Antibody recognition of 6,7-dimethyl-8-ribityllumazine synthase

The target is 6,7-dimethyl-8-ribityllumazine synthase, an enzyme of riboflavin biosynthesis: MVLMVNLGFVIAEFNRDITYMMEKVAEEHAEFLGATVKYKIVVPGVFDMPLAVKKLLEKDDVDAVVTIGCVIEGETEHDEIVVHNAARKIADLALQYDKPVTLGISGPGMTRLQAQERVDYGKRAVEAAVKMVKRLKALEE

The starting binder is an antibody Fv: VH: QVQLVQSGAEVKKPGSSVKVSCKASGYTFNDYIISWVRQAPGQGLEWIGGIGVKEDVTNYNAKFQGRVTITVDKSTTTAYMELSSLRSEDTAVYFCAREIFSVPIEGMDVWGQGTTVTVSS VL: DIQMTQSPSSLSASVGDRVTITCKASQSIYSELAWYQQKPGKAPKFLIYAASSLQSGVPDRFSGSGSGTDFTLTISSLQPEDFATYFCQQYDSYPLTFGQGTKLEIK

The two are predicted to dock like this:
């Protein structure tokens, strides 16, 4: 690995028992890939992610942001709307700051068991983030 | 010259363990992933796992989780793969390879010569 | 896990023939595909990365194409040293997975 990638993590506290496991697996994978997790921000829920994502994207030493969250079916009346609105705003922020932001969010519409079985979503989001940084840097060369 | 040199052939009994070494030379050892791949006689290639050398962090194929341990010694630029609770179906040639996860080249560009492990009762 | 399926499993051809080997991924891997050549008793040799880019030192009779799920390795004029087994490998995501191999034999 000849390119160092600096990541910021935005992690939801909602369902923290699951998001903690997702965060741990994601961070280990970032280290395996030779990326550095420079910043972590824990936010109350997925709805609260966009502002934290924006703050990390503003940092010159952050190449990409990885979001980690878990939304379980029936825990909120509007879980599907919350996830889709956050994801749309996060995509807008990636374009605005010209840096990748990847979604490691399990749900909406998952049972707790299904979410526990998908802790690798954070790992996949890290893979995508590192890959995007490298691909965008290749375009500059 | 970039080179990976592996330890010699092993003959093992079922239930035992094997530890294969992979000595790297000719490049900055810490900058790459070392992956381990096996090939049973007459069969295809199967990824066992790898290690990000810089942070000393492993990533295993779930099939081998619990039986495999991959380590590195940075001072000797040597990677190791230990497979425990050996069975006859573990008979294979075991390769180490340098995995490139960088631009523009991605893949396993340099391979060790292979280590034959035979498990028989 | 991403399953890689090669066809054919084996192929007989003569020196000078044009041969084509295909590789199919169970989901899109974009262009994150490598090809390897392996001769009996030897380690795999890295041929192609990014589906179509030749590794240094690989003869230009080798070419790769494809993206998404369907990929092709072509040897335009088969040489005696090309009789080997060929493997595709995806590197889009872990675990890394290989096709089962295509054995290319002399007719």

The site lies mainly on two helical stretches of the target. One presents hydrophobic F32 and L33 beside E28, H29 and E31, and the other is rich in basic residues, including K131, K134 and R135. At the start, heavy-chain I33, V57 and N59 and light-chain Y94 gather around target F32. Heavy-chain F101 spans the two stretches, and light-chain E32 pairs with target K131 and R135.

Residues are numbered sequentially along each chain, not by an antibody convention. Every structure described here, like every gain, loss or lack of change in binding, is computed rather than measured.

1. Heavy-chain G52N is predicted to improve binding and is carried forward. Glycine at this CDR-H2 position only grazes target F32, whereas asparagine lies against it and hydrogen-bonds to the backbone of target E31 and F32. The amide probably helps by filling space while satisfying main-chain polar groups. Elsewhere, the salt bridge to target K131 passes from light-chain E32 to D92, and heavy-chain F101 loses some packing.

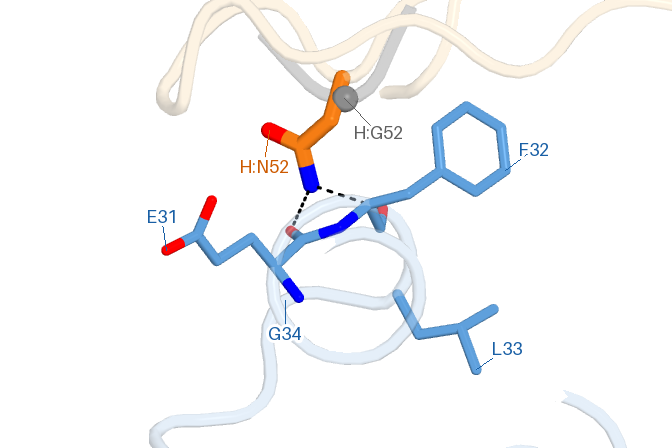
Heavy-chain G52N near target E31, F32, L33 and G34, with the old residue in gray, the new one in orange and target residues in blue. Here and below, any dashes link polar atoms that lie close in one sampled model; only those that persist from model to model count as bonds in the text.

2. With heavy-chain G50L/N59A, computed binding goes down sharply, and the pair is dropped. In the best design so far, both CDR-H2 residues meet target F32, G50 only lightly, and N59 also hydrogen-bonds to target K123. The variant cannot be placed reliably on the target. Leucine may crowd the ring, and alanine cannot make the side-chain hydrogen bond, but the two effects are not separated.

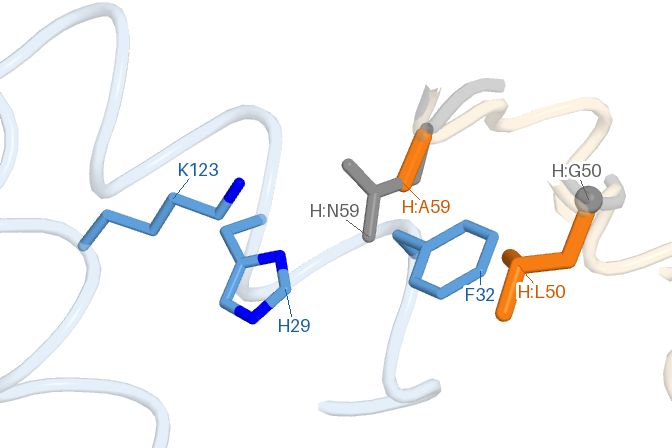
Heavy-chain G50L/N59A superimposed on the earlier design's pose, with target H29, F32 and K123.

3. Light-chain D92E leaves predicted binding about the same, so D92 stays. This CDR-L3 aspartate forms salt bridges with target K131 and R135 and a backbone hydrogen bond with K131. The longer glutamate keeps only the R135 bridge, while light-chain Y91 picks up a backbone hydrogen bond to target K131. The retained charge and the new bond may offset the losses.

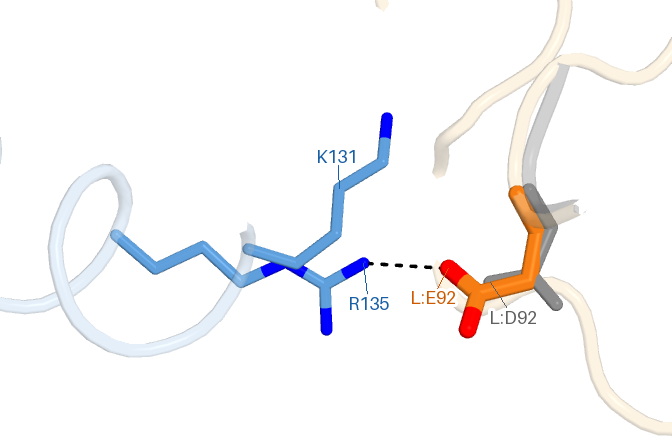
Light-chain D92E beside target K131 and R135.

4. Predicted binding is stronger with heavy-chain E55P/N59D, and both replacements are kept. Aspartate 59 preserves the packing against target F32 and turns the hydrogen bond with target K123 into a salt bridge. Position 55 stays at the fringe of target E31, although proline removes a negative charge near that acid. Light-chain Y94 also gains a backbone hydrogen bond to target R124. Better charge matching is a plausible cause, but neither replacement can be credited alone.

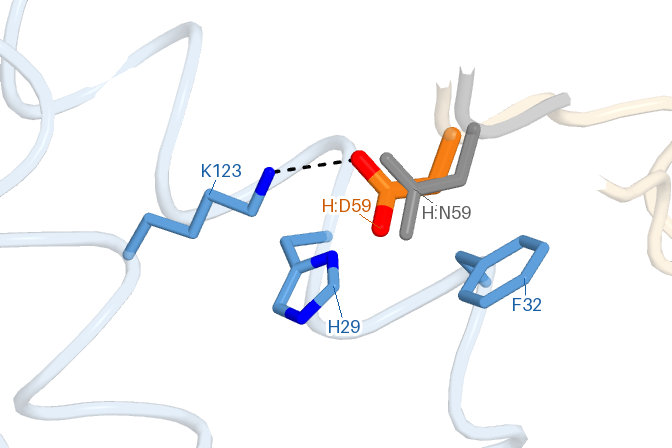
Heavy-chain N59D with target H29, F32 and K123.

5. Light-chain E32D/Y91S is superior by the score and becomes the best design so far. In CDR-L1, E32 pairs only with target R135, whereas the shorter D32 bridges both K131 and R135. Light-chain Y91 has no persistent contact, but S91 makes a backbone hydrogen bond to target K131. Heavy-chain F101 also gains packing against target V130 and K131, suggesting that the smaller pair lets the basic helix settle closer.

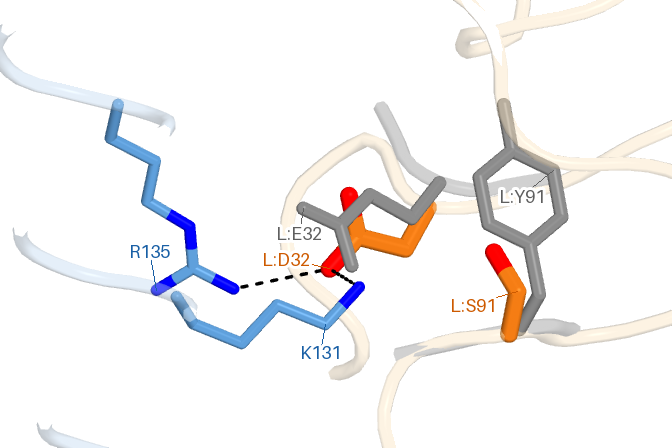
Light-chain E32D/Y91S facing target K131 and R135.

6. Heavy-chain I33P is predicted to impair binding severely and is rejected. This CDR-H1 isoleucine rests against target V2 and F32, and proline holds neither. Heavy-chain F101 also loses its packing with target L33, V130 and K131. New contacts elsewhere, including a salt bridge from light-chain D92 to target K131, apparently cannot make up for the lost hydrophobic packing.

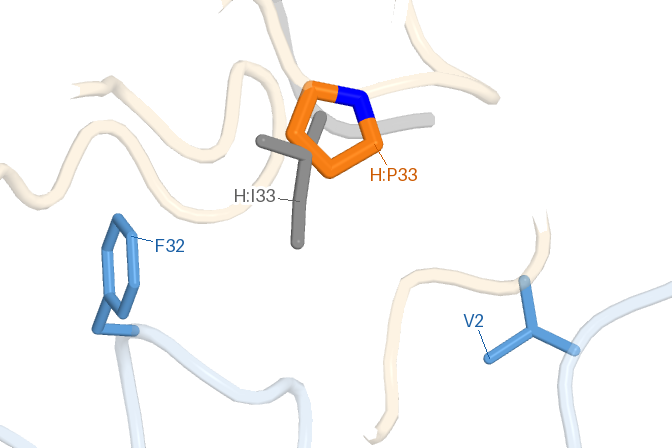
Heavy-chain I33P next to target V2 and F32.

7. Heavy-chain F101R with light-chain Y94K makes predicted binding far weaker, and neither is kept. Heavy-chain F101 lies against target L33, V130, K131 and K134, and its backbone pairs with that of target M1 and L3. Light-chain Y94 covers target H29, F32 and L33. No dependable pose emerges for the variant. Exchanging both rings for positive charges probably removes packing and repels the basic helix, though the share of each is unknown.

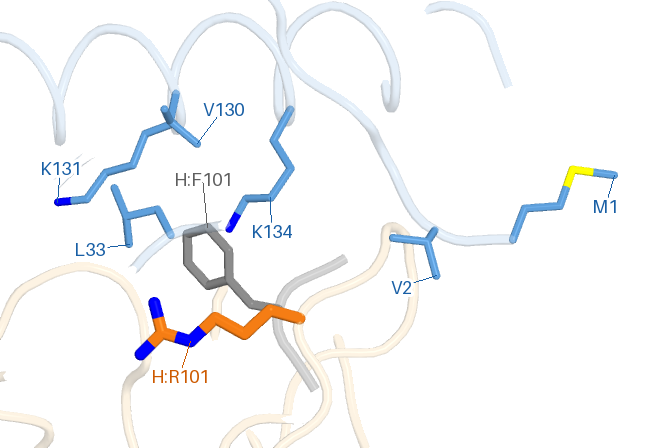
Heavy-chain F101R among target M1, V2, L33, V130, K131 and K134.

8. Computed binding goes down steeply with heavy-chain I33A/I105T, which is set aside. Alanine loses the contacts with target V2 and F32, and heavy-chain F101 again parts from target L33, V130 and K131. Position 105 has no lasting contact before or after. The resemblance to design 6 points toward position 33, although an indirect effect of I105T remains possible.

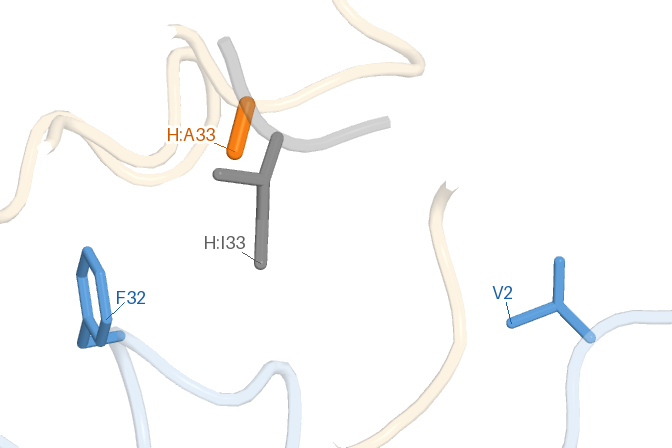
Heavy-chain I33A with target V2 and F32.

9. Heavy-chain S102R is inferior by the score, so serine remains. In CDR-H3, S102 makes a backbone hydrogen bond to target K134, which arginine trades for packing against target M1. The lost bond may explain the decline, as may a bulky positive side chain near a lysine-rich surface.

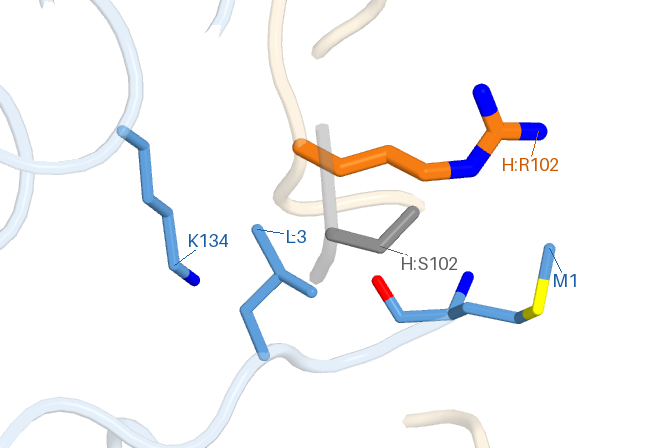
Heavy-chain S102R near target M1, L3 and K134.

10. Predicted binding is weaker with heavy-chain I100L, and it is not adopted. Isoleucine only brushes target M1, and leucine makes no stable contact, yet neighboring heavy-chain F101 loses its packing with target L33, V130 and K131. The β-branched isoleucine may help shape CDR-H3 so that the adjacent ring sits properly.

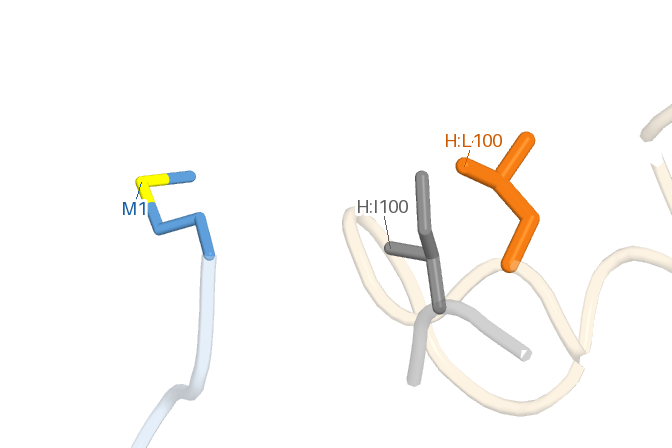
Heavy-chain I100L beside target M1.

11. Heavy-chain P55H/I100Y is predicted to impair binding and is discarded. Histidine packs more fully against target E31 than proline does, while tyrosine, like isoleucine, scarcely reaches target M1. Heavy-chain F101 loses contact with target V130 and K131. This fits a supporting role for I100, although the loss of proline could also matter.

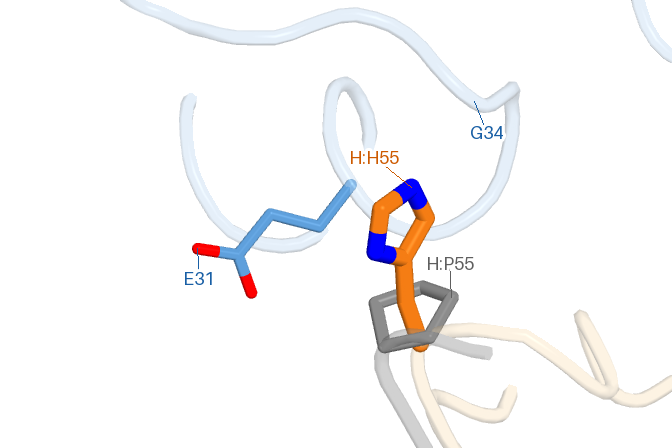
Heavy-chain P55H with target E31 and G34.

12. Heavy-chain G50Y/I100V is far inferior by the score and goes no further. The original residues only skim the target, G50 at F32 and I100 at M1, and the variant's placement is too uncertain to assign contacts. As in design 2, a large side chain at position 50 may find no room, but both designs carry a second replacement.

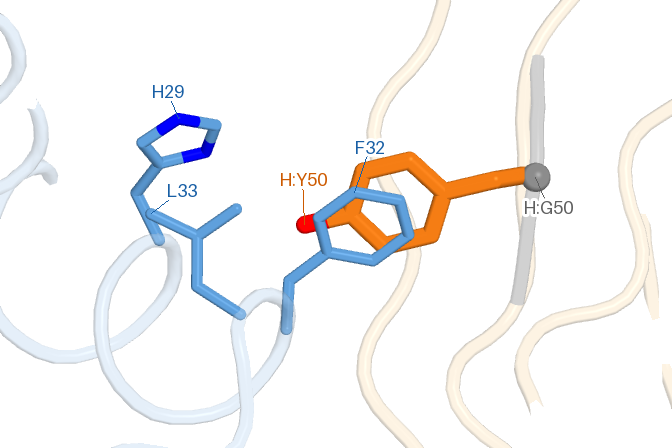
Heavy-chain G50Y superimposed on the earlier design's pose, with target H29, F32 and L33.

13. Computed binding is essentially unchanged by heavy-chain N52F/V103D, and the best design so far stands. Phenylalanine gives up the hydrogen bond to the target F32 backbone but spreads across target V2, M4, F32 and G34. Valine 103 contacts target L3, K134, K137 and A138, whereas aspartate keeps only A138 and approaches the like charge of target E141. A gain at one position may cancel a loss at the other.

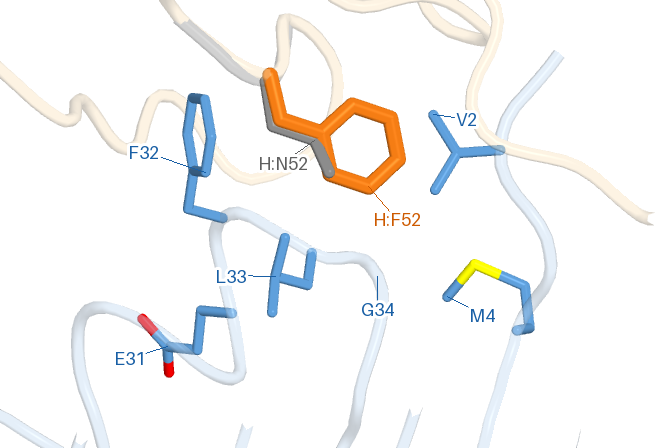
Heavy-chain N52F among target V2, M4, E31, F32, L33 and G34.

14. With heavy-chain I33L, computed binding goes up, and the replacement is retained. Leucine contacts target V2 and F32 just as isoleucine does, and heavy-chain S102 gains packing against target M1. The contacts alone explain little here, though the different branching may give a closer fit.

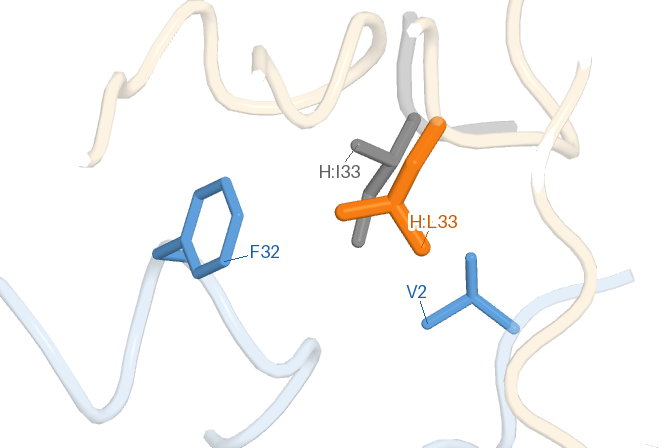
Heavy-chain I33L alongside target V2 and F32.

15. Heavy-chain Y32N/P55N gives weaker predicted binding and is left behind. Asparagine 32 loses the tyrosine's packing against target M1, while asparagine 55 adds a hydrogen bond to the target E31 backbone. Heavy-chain F101 loses its backbone pairing with target M1 and L3, and heavy-chain S102 also leaves M1. CDR-H3 gains contacts with target K134 and R135, but these seem not to compensate for loosening the hold on the target's N-terminus.

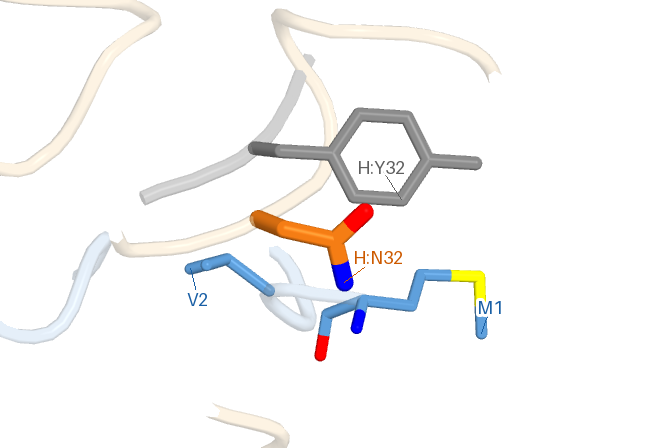
Heavy-chain Y32N near target M1 and V2.

16. Heavy-chain T58R makes no appreciable difference to predicted binding, and threonine is kept. It has only glancing contacts with target E28 and F32, and arginine merely grazes F32. This CDR-H2 side chain appears to contribute little to the interface.

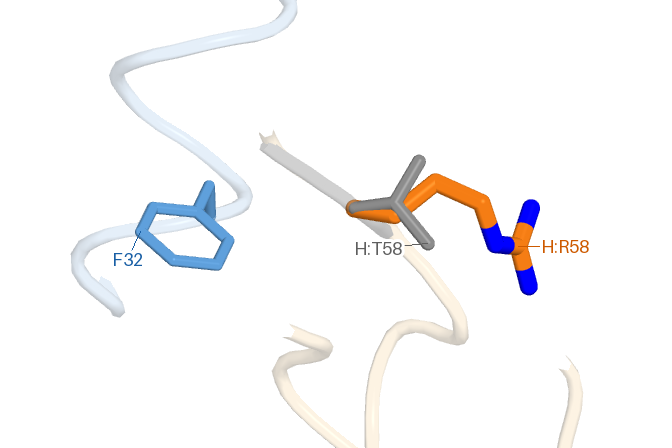
Heavy-chain T58R beside target F32.

The best design overall is design 14, with far stronger predicted binding than the start. It carries heavy-chain I33L/G52N/E55P/N59D and light-chain E32D/Y91S: VH: QVQLVQSGAEVKKPGSSVKVSCKASGYTFNDYLISWVRQAPGQGLEWIGGINVKPDVTDYNAKFQGRVTITVDKSTTTAYMELSSLRSEDTAVYFCAREIFSVPIEGMDVWGQGTTVTVSS VL: DIQMTQSPSSLSASVGDRVTITCKASQSIYSDLAWYQQKPGKAPKFLIYAASSLQSGVPDRFSGSGSGTDFTLTISSLQPEDFATYFCQQSDSYPLTFGQGTKLEIK

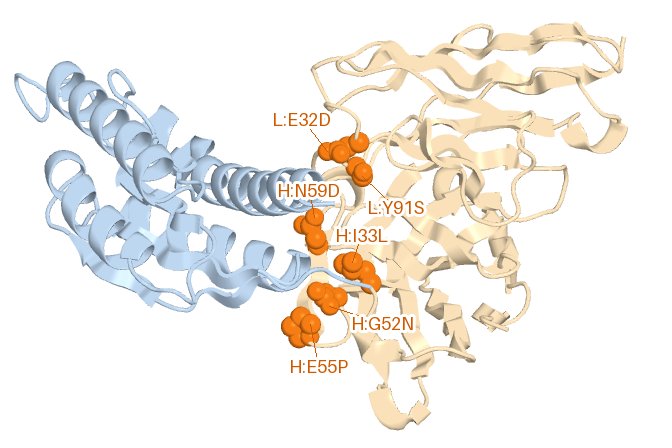
The final complex, with the target in pale blue, the binder in pale orange and side chains that differ from the start as orange spheres.

The predictions favor a binder that encloses target F32 and L33 in hydrophobic side chains: leucine at heavy-chain 33, valine at heavy-chain 57, and aromatic rings at heavy-chain 101 and light-chain 94. Heavy-chain N52 adds hydrogen bonds to the target backbone at the edge of this patch. Heavy-chain Y32 and the F101 backbone hold the target's N-terminus, heavy-chain V103 packs along the basic helix, and heavy-chain I100 seems to support the loop.

Around this core, the predictions favor acids facing the target's basic residues: heavy-chain D59 against K123, heavy-chain E106 against K131 and K134, light-chain D32 against K131 and R135, and either acid at light-chain 92 against R135. Serine suits heavy-chain 102 and, together with D32, light-chain 91. They disfavor proline at heavy-chain 33, leucine at heavy-chain 100 and arginine at heavy-chain 102. On the less certain evidence of paired replacements, they also argue against bulk at heavy-chain 50, small side chains at heavy-chain 32 or 33, and positive charges in place of the central aromatic rings.